Biochemist: What is the target, and where does the nanobody sit?

Structural biologist: It is a PARP-type domain-containing protein, possibly just one domain of it. The site spans an acidic helix, nearby hydrophobic side chains and several strands. All structures and outcomes here are computed: plausible, but untested by experiment.

Biochemist: The target sequence is MFISETKHTARKAHRCDYCRGTIPAGTSYLNISGKWQGDFYSARGHTDCRDLWLALYDEYADHGEGMAFDLPEVISDLVSPQEAQESLDAQRGYFPHAVNRLEWSLRRWLADDDAEGGAHV

The starting nanobody, with numbering running sequentially along each chain, is EVQLVESGGGLVQAGGSLGLSCSASGLTFSLAVFGWYRQAPGKQREFVARIFISDVTRYADTVKGRFTISRDNAKNTVYLQMNSLKPEDTAVYYCSSRDFFGQEYWGQGTLVTVSS

Predicted structure:
Amino acid sequence: MFISETKHTARKAHRCDYCRGTIPAGTSYLNISGKWQGDFYSARGHTDCRDLWLALYDEYADHGEGMAFDLPEVISDLVSPQEAQESLDAQRGYFPHAVNRLEWSLRRWLADDDAEGGAHV
Amino acid sequence: EVQLVESGGGLVQAGGSLGLSCSASGLTFSLAVFGWYRQAPGKQREFVARIFISDVTRYADTVKGRFTISRDNAKNTVYLQMNSLKPEDTAVYYCSSRDFFGQEYWGQGTLVTVSS
């Protein structure tokens, strides 16, 4: 197991691997990379999205993988839109910009009352 | 190897104050999330406070306004300042951190006893 976490200033726009939103040029972001069980992982993201991911970890715990960075995918796979909105509302006072970007990425799914979270059919 | 070592526990009178420290090694301190938990005899370990990479802080309702978590990146140390202590704050206090893979690391704990 190997982990490298470093902070950078973006020279050009990047996509956040956590929320799918934009990291504008001239702004700070975190770069995380490492190997786990022979697989290489890397993620680039907003600092507040990294913190939001960590805050939500306990709610979406029991992922033995620890590698699911894409919050829209994780959330839509595990919970209903109603459950997700409740979790995001609870986080908004702490991480307002990360929550806003994540809600934008999930907007169609959050509006769909028939969507299933954590379901398979 | 990640190591977390708590210190500063002891006996204090109700209404008093006590500062706890947690020395951390084996991680990139400024890019880690740290927390304090406590466990009273016969009870489950409970959340006390957390400090995120962005320095956002979160507290259990039972300690809000009395306890403050902070950190000093130059000293690789996390602090818990406990004010207006009550007998029900008596517990072993644990420092924790969570890494990139979601792995939790724990210190050995430091005992805080609040006498009436």

Our first variant combines Leu31Ile in CDR1, Phe52Val and Thr57Tyr in CDR2, and Phe100Trp in CDR3. How does it fare?

Structural biologist: Predicted binding is weaker than for the parent, meaning the best design so far. The parent's Phe52 lies against the target's helix and Phe100 against its Ile3, Ile32 and Phe69. The variant has no reliable placement, so I cannot single out a swap.

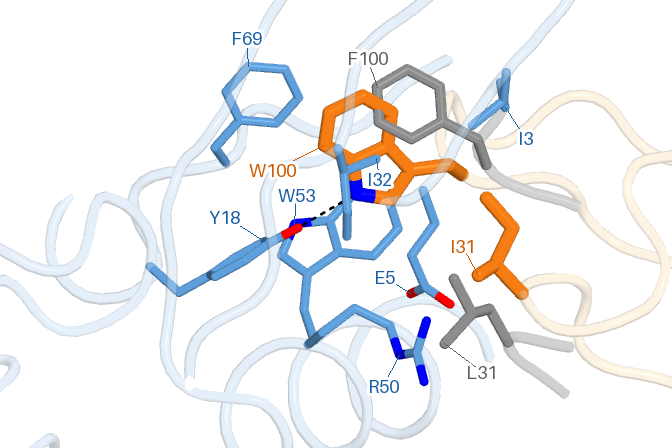
Phe100Trp and Leu31Ile near target Ile3, Glu5 and Ile32, with old side chains gray, new ones orange and target residues blue. Dashes in these pictures mark polar contacts in a single prediction; the text follows the consensus of the predictions, so the two can differ.

Biochemist: What about Ser54Lys alone, in CDR2?

Structural biologist: It scores below the parent. Ser54 hydrogen-bonds to target Asp51 through side chain and backbone. Lysine could complement that acid, but the binding position becomes uncertain, perhaps because the side chain is too long.

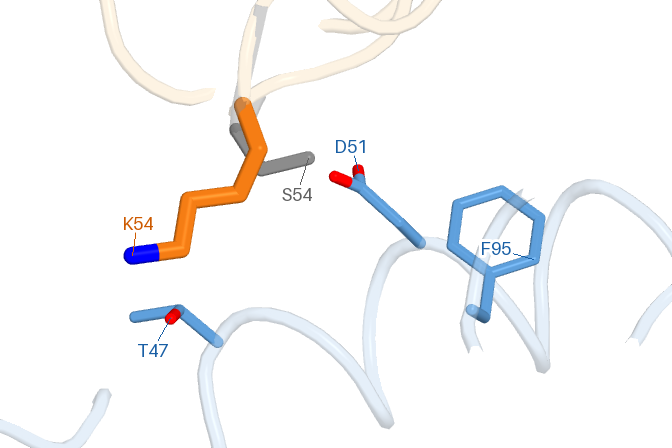
Ser54Lys near target Thr47, Asp51 and Phe95.

Biochemist: And Leu31Gln and Val33Tyr in CDR1, with Phe101Thr and Gly102Lys in CDR3?

Structural biologist: That is a poorer predicted binder, with no dependable pose. The parent's Phe101 nestles among target Met1, Ile3, Trp36 and Met67. Small, polar threonine probably cannot replace it, though the other swaps may matter too.

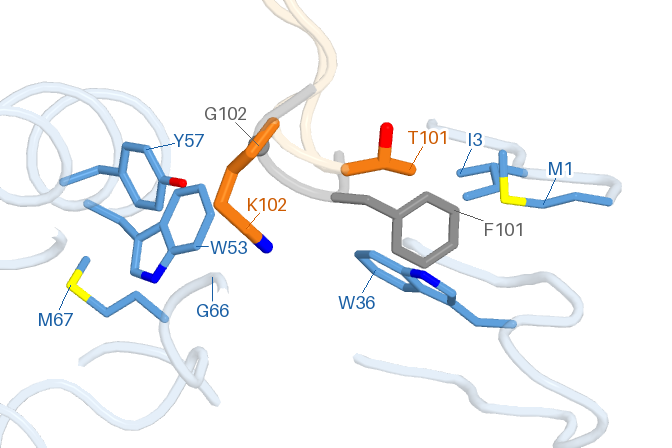
Phe101Thr and Gly102Lys near target Met1, Trp36, Tyr57 and Met67.

Biochemist: What does Arg58Gln do, at the end of CDR2?

Structural biologist: Predicted binding is much stronger, and this becomes the parent. Arginine hydrogen-bonds to target Gln91 and rests on Tyr94. Glutamine keeps the Tyr94 contact, reaching Gln91 only in some models. A shorter, neutral side chain may fit more easily, but the contacts do not explain such a gain.

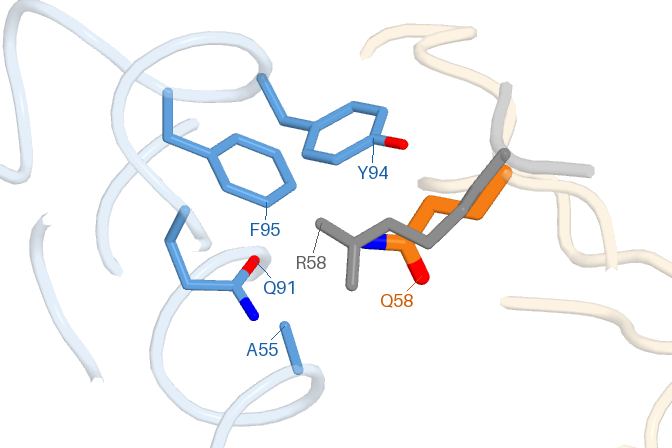
Arg58Gln beside target Gln91 and Tyr94.

Biochemist: Next come Leu31Phe, Ile53Leu in CDR2, Phe101Ile and Gly102Arg.

Structural biologist: The modelled interface deteriorates sharply. Phe31 and Arg102 add backbone hydrogen bonds to target Arg50 and Tyr57, respectively. However, Leu53 loses target Thr47, and Ile101 misses Gly34 and Tyr41. Losing the aromatic ring may contribute, but that swap is not isolated.

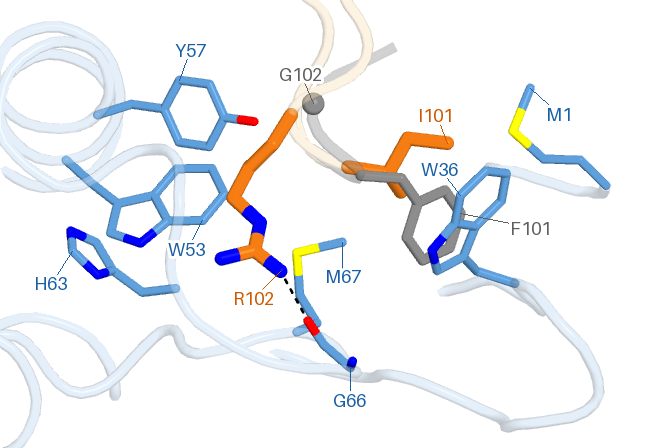
Phe101Ile and Gly102Arg near target Trp36, Tyr57 and Met67.

Biochemist: How about Phe100Ala?

Structural biologist: It is predicted to bind more tightly and is carried forward. Phenylalanine touches target Ile3, Ile32, Tyr41 and Phe69. Alanine keeps Ile32 and gains a backbone hydrogen bond to Glu5, while binder Phe101 trades target Met1 for Phe69. Removing one ring may let the loop settle around the other.

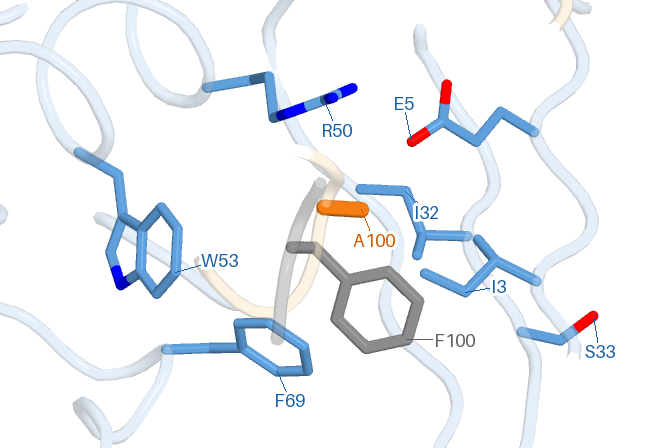
Phe100Ala near target Glu5, Ile32 and Phe69.

Biochemist: Now Thr28Ile in CDR1, with Arg50Lys, Phe52Asn and Ser54Asp in CDR2?

Structural biologist: This scores far below the parent and cannot be placed confidently. Asparagine removes the ring that meets target Ala55 and Phe95, and Asp54 would face the like charge of target Asp51. Either could be responsible.

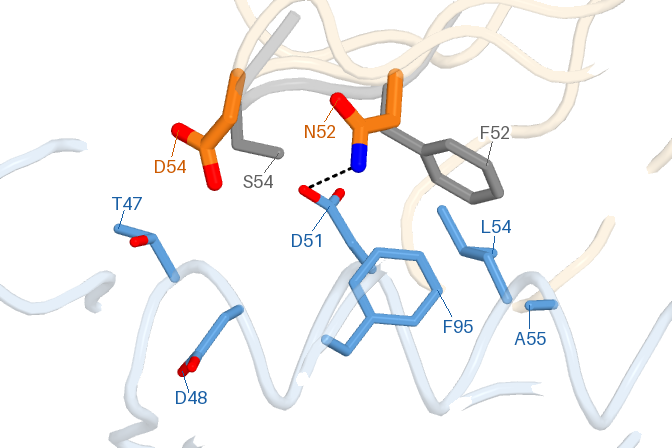
Phe52Asn and Ser54Asp near target Asp51, Ala55 and Phe95.

Biochemist: What of Phe52Asn with Gln58Thr, Ala100Trp and Gly102Leu?

Structural biologist: Predicted binding is much weaker, again without a trustworthy pose. Position 52 turns polar, threonine may fall short of target Gln91, and tryptophan puts bulk back beside target Ile32. Their effects cannot be separated.

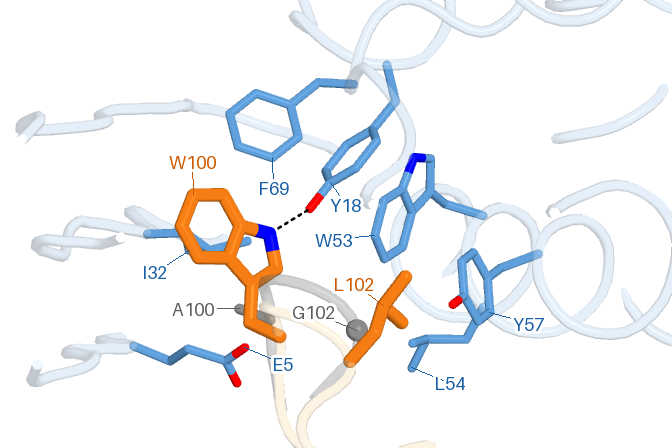
Ala100Trp and Gly102Leu near target Glu5, Ile32 and Tyr57.

Biochemist: And Val33Ala and Phe52Leu, plus Arg98Leu and Glu104Lys in CDR3?

Structural biologist: The modelled interface improves, giving a new parent. Ala33 stays on target Leu54, which Leu52 now reaches while keeping Asp51, Ala55 and Phe95. Leu98 gives up arginine's salt bridge to target Asp58 but still lies along the helix. Lys104 forms that bridge instead, where glutamate had no steady contact, and framework Tyr37 hydrogen-bonds to the same acid. The charge reversal looks sensible, but the credit belongs to the set.

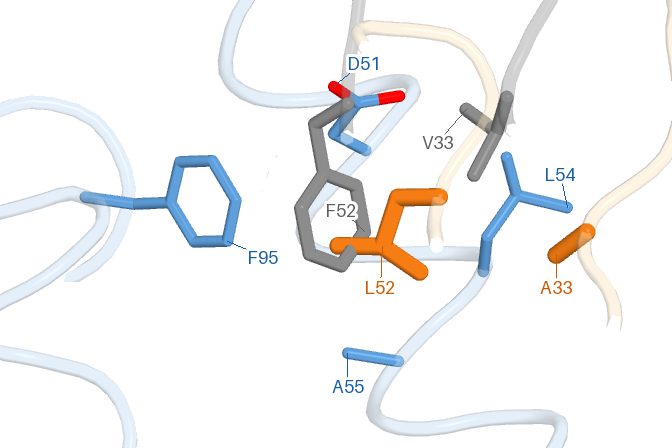
Phe52Leu and Val33Ala near target Leu54, Ala55 and Phe95.

Biochemist: How does Ser54Arg do with Ser96Gln, Leu98Ala and Gln103Glu in CDR3?

Structural biologist: It is a far poorer predicted binder. Arg54 reaches target Thr47 and Asp48 but loses the side-chain bond to Asp51. Gln96 finds no partner, and Glu103 keeps its hydrogen bond to target Trp36. Ala98 abandons target Tyr57 and Asp58 and only grazes Leu54, so lost helix coverage may be part of the cost.

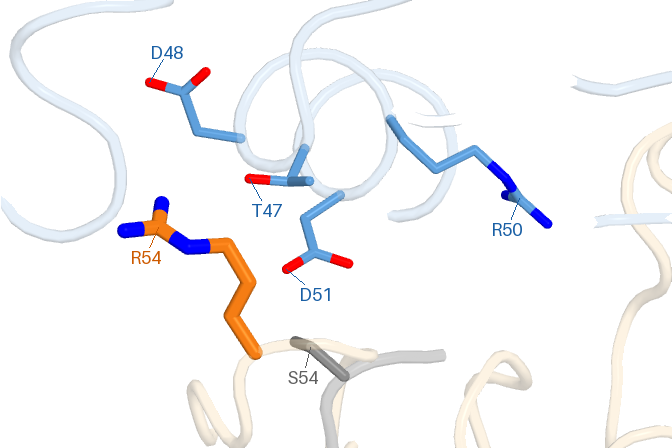
Ser54Arg near target Thr47, Asp48 and Asp51.

Biochemist: What happens with Arg50Tyr?

Structural biologist: It is predicted to bind more weakly. Binder Arg50 rests on target Ala55 and forms a salt bridge with Asp58. Tyrosine offers only a hydrogen bond to Asp58, and binder Lys104 loses its bond to that residue's backbone. The acid seems to prefer a charged partner.

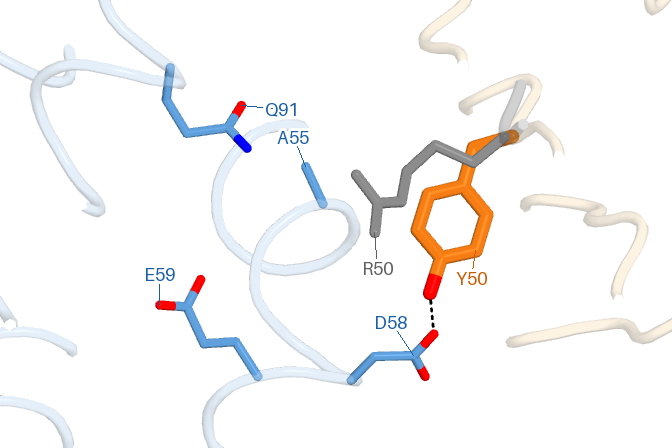
Arg50Tyr near target Ala55 and Asp58.

Biochemist: And Tyr105Phe, at the end of CDR3?

Structural biologist: Predicted binding is essentially unchanged, so the parent stays. Tyrosine only brushes target Met1, and phenylalanine has no steady contact. Binder Gln103 loses its hydrogen bond to target Trp36 at no evident cost.

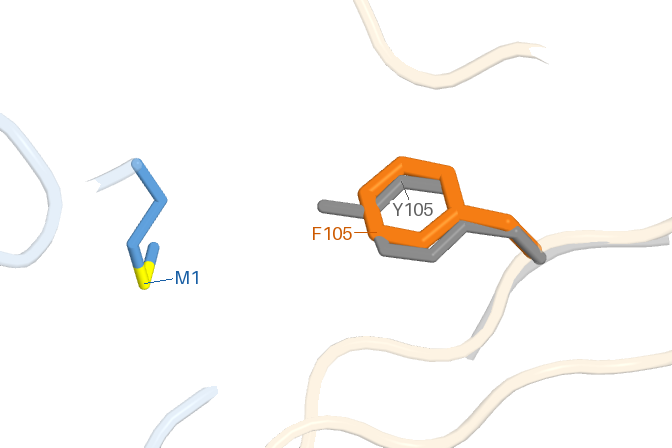
Tyr105Phe near target Met1.

Biochemist: What about Arg50Ile, Ile53Lys, Gln103Val and Lys104Arg?

Structural biologist: Together they score far below the parent. Lys53 gains a salt bridge to target Glu5 but leaves Leu54, and Val103 cannot hydrogen-bond to Trp36. Arg104 still pairs with target Asp58, whereas Ile50 cannot. That lost bridge is a plausible contributor, given the result with tyrosine.

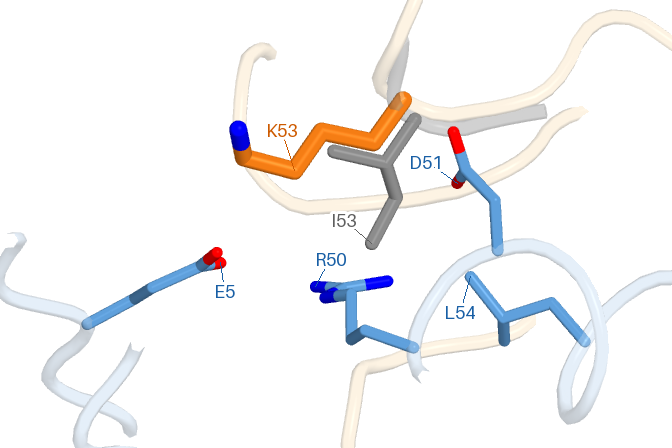
Ile53Lys near target Glu5, Arg50 and Leu54.

Biochemist: Does Ile53Pro change anything?

Structural biologist: It scores about level with the parent, which is retained. Proline covers target Arg50 and Leu54 as isoleucine does, although binder Ser54 loses its backbone bond to Asp51. Either compact nonpolar residue appears adequate.

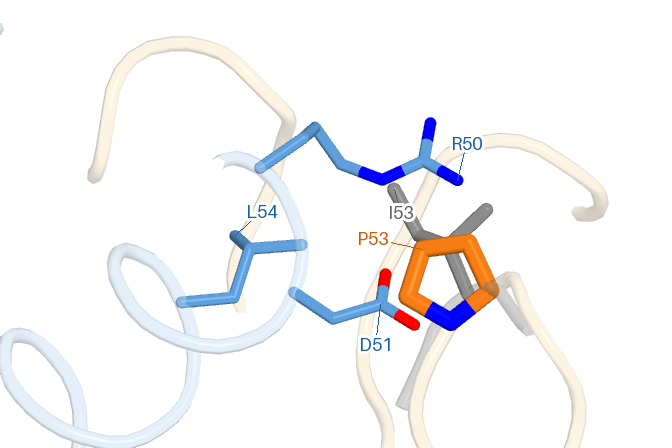
Ile53Pro near target Arg50, Asp51 and Leu54.

Biochemist: And Ser54Gly?

Structural biologist: The modelled interface is about as good, and serine stays. Glycine loses the hydroxyl's bond to target Asp51 but keeps the backbone one, and binder Ile53 adds another. Alongside the lysine result, this suggests that small size matters more than the hydroxyl.

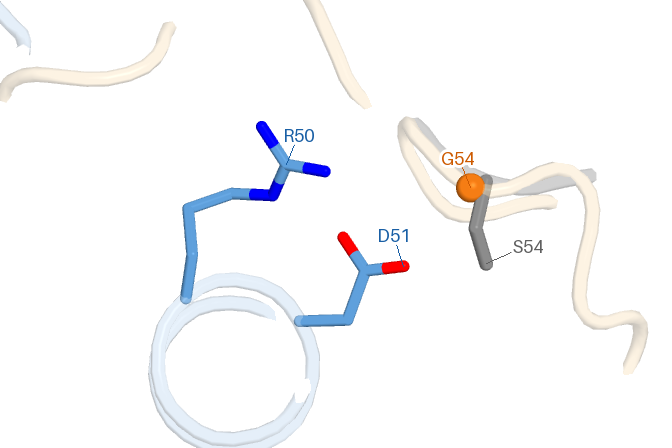
Ser54Gly near target Arg50 and Asp51.

Biochemist: What does Leu52Gly do?

Structural biologist: Predicted binding is far weaker. Leucine spans target Asp51, Leu54, Ala55 and Phe95, whereas glycine only skims Asp51. The swap probably leaves a hydrophobic patch uncovered and may loosen the loop.

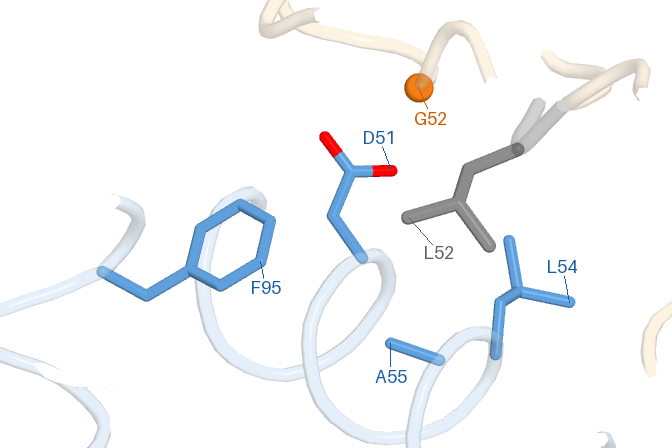
Leu52Gly near target Asp51, Leu54, Ala55 and Phe95.

Biochemist: Which design is best overall?

Structural biologist: The one carrying Val33Ala, Phe52Leu, Arg58Gln, Arg98Leu, Phe100Ala and Glu104Lys. It scores far above the start, with a confidently modelled interface.

Its sequence is EVQLVESGGGLVQAGGSLGLSCSASGLTFSLAAFGWYRQAPGKQREFVARILISDVTQYADTVKGRFTISRDNAKNTVYLQMNSLKPEDTAVYYCSSLDAFGQKYWGQGTLVTVSS

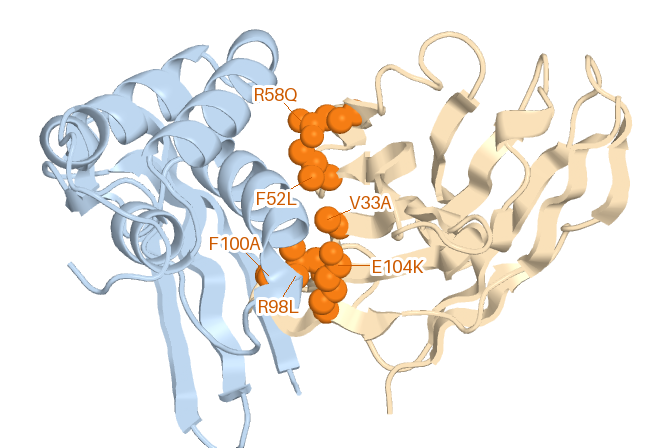
The final complex, with the target pale blue, the binder pale orange and side chains that differ from the start as orange spheres.

Biochemist: So what does this target want from a binder?

Structural biologist: The predictions favor a substantial hydrophobic side chain at binder position 52, against target Leu54, Ala55 and Phe95, and positive charge at binder position 50, facing target Asp58. They also favor glutamine over arginine at binder position 58, and small residues at 54 and 100. The best design has Lys104 on target Asp58, Leu98 along the helix and Phe101 among target Ile3, Trp36, Met67 and Phe69, though these positions are only ever varied in combination. Binder positions 53 and 105 tolerate some change. The models argue against stripping the side chain from 52, removing the charge at 50, or adding bulk at 54 or 100.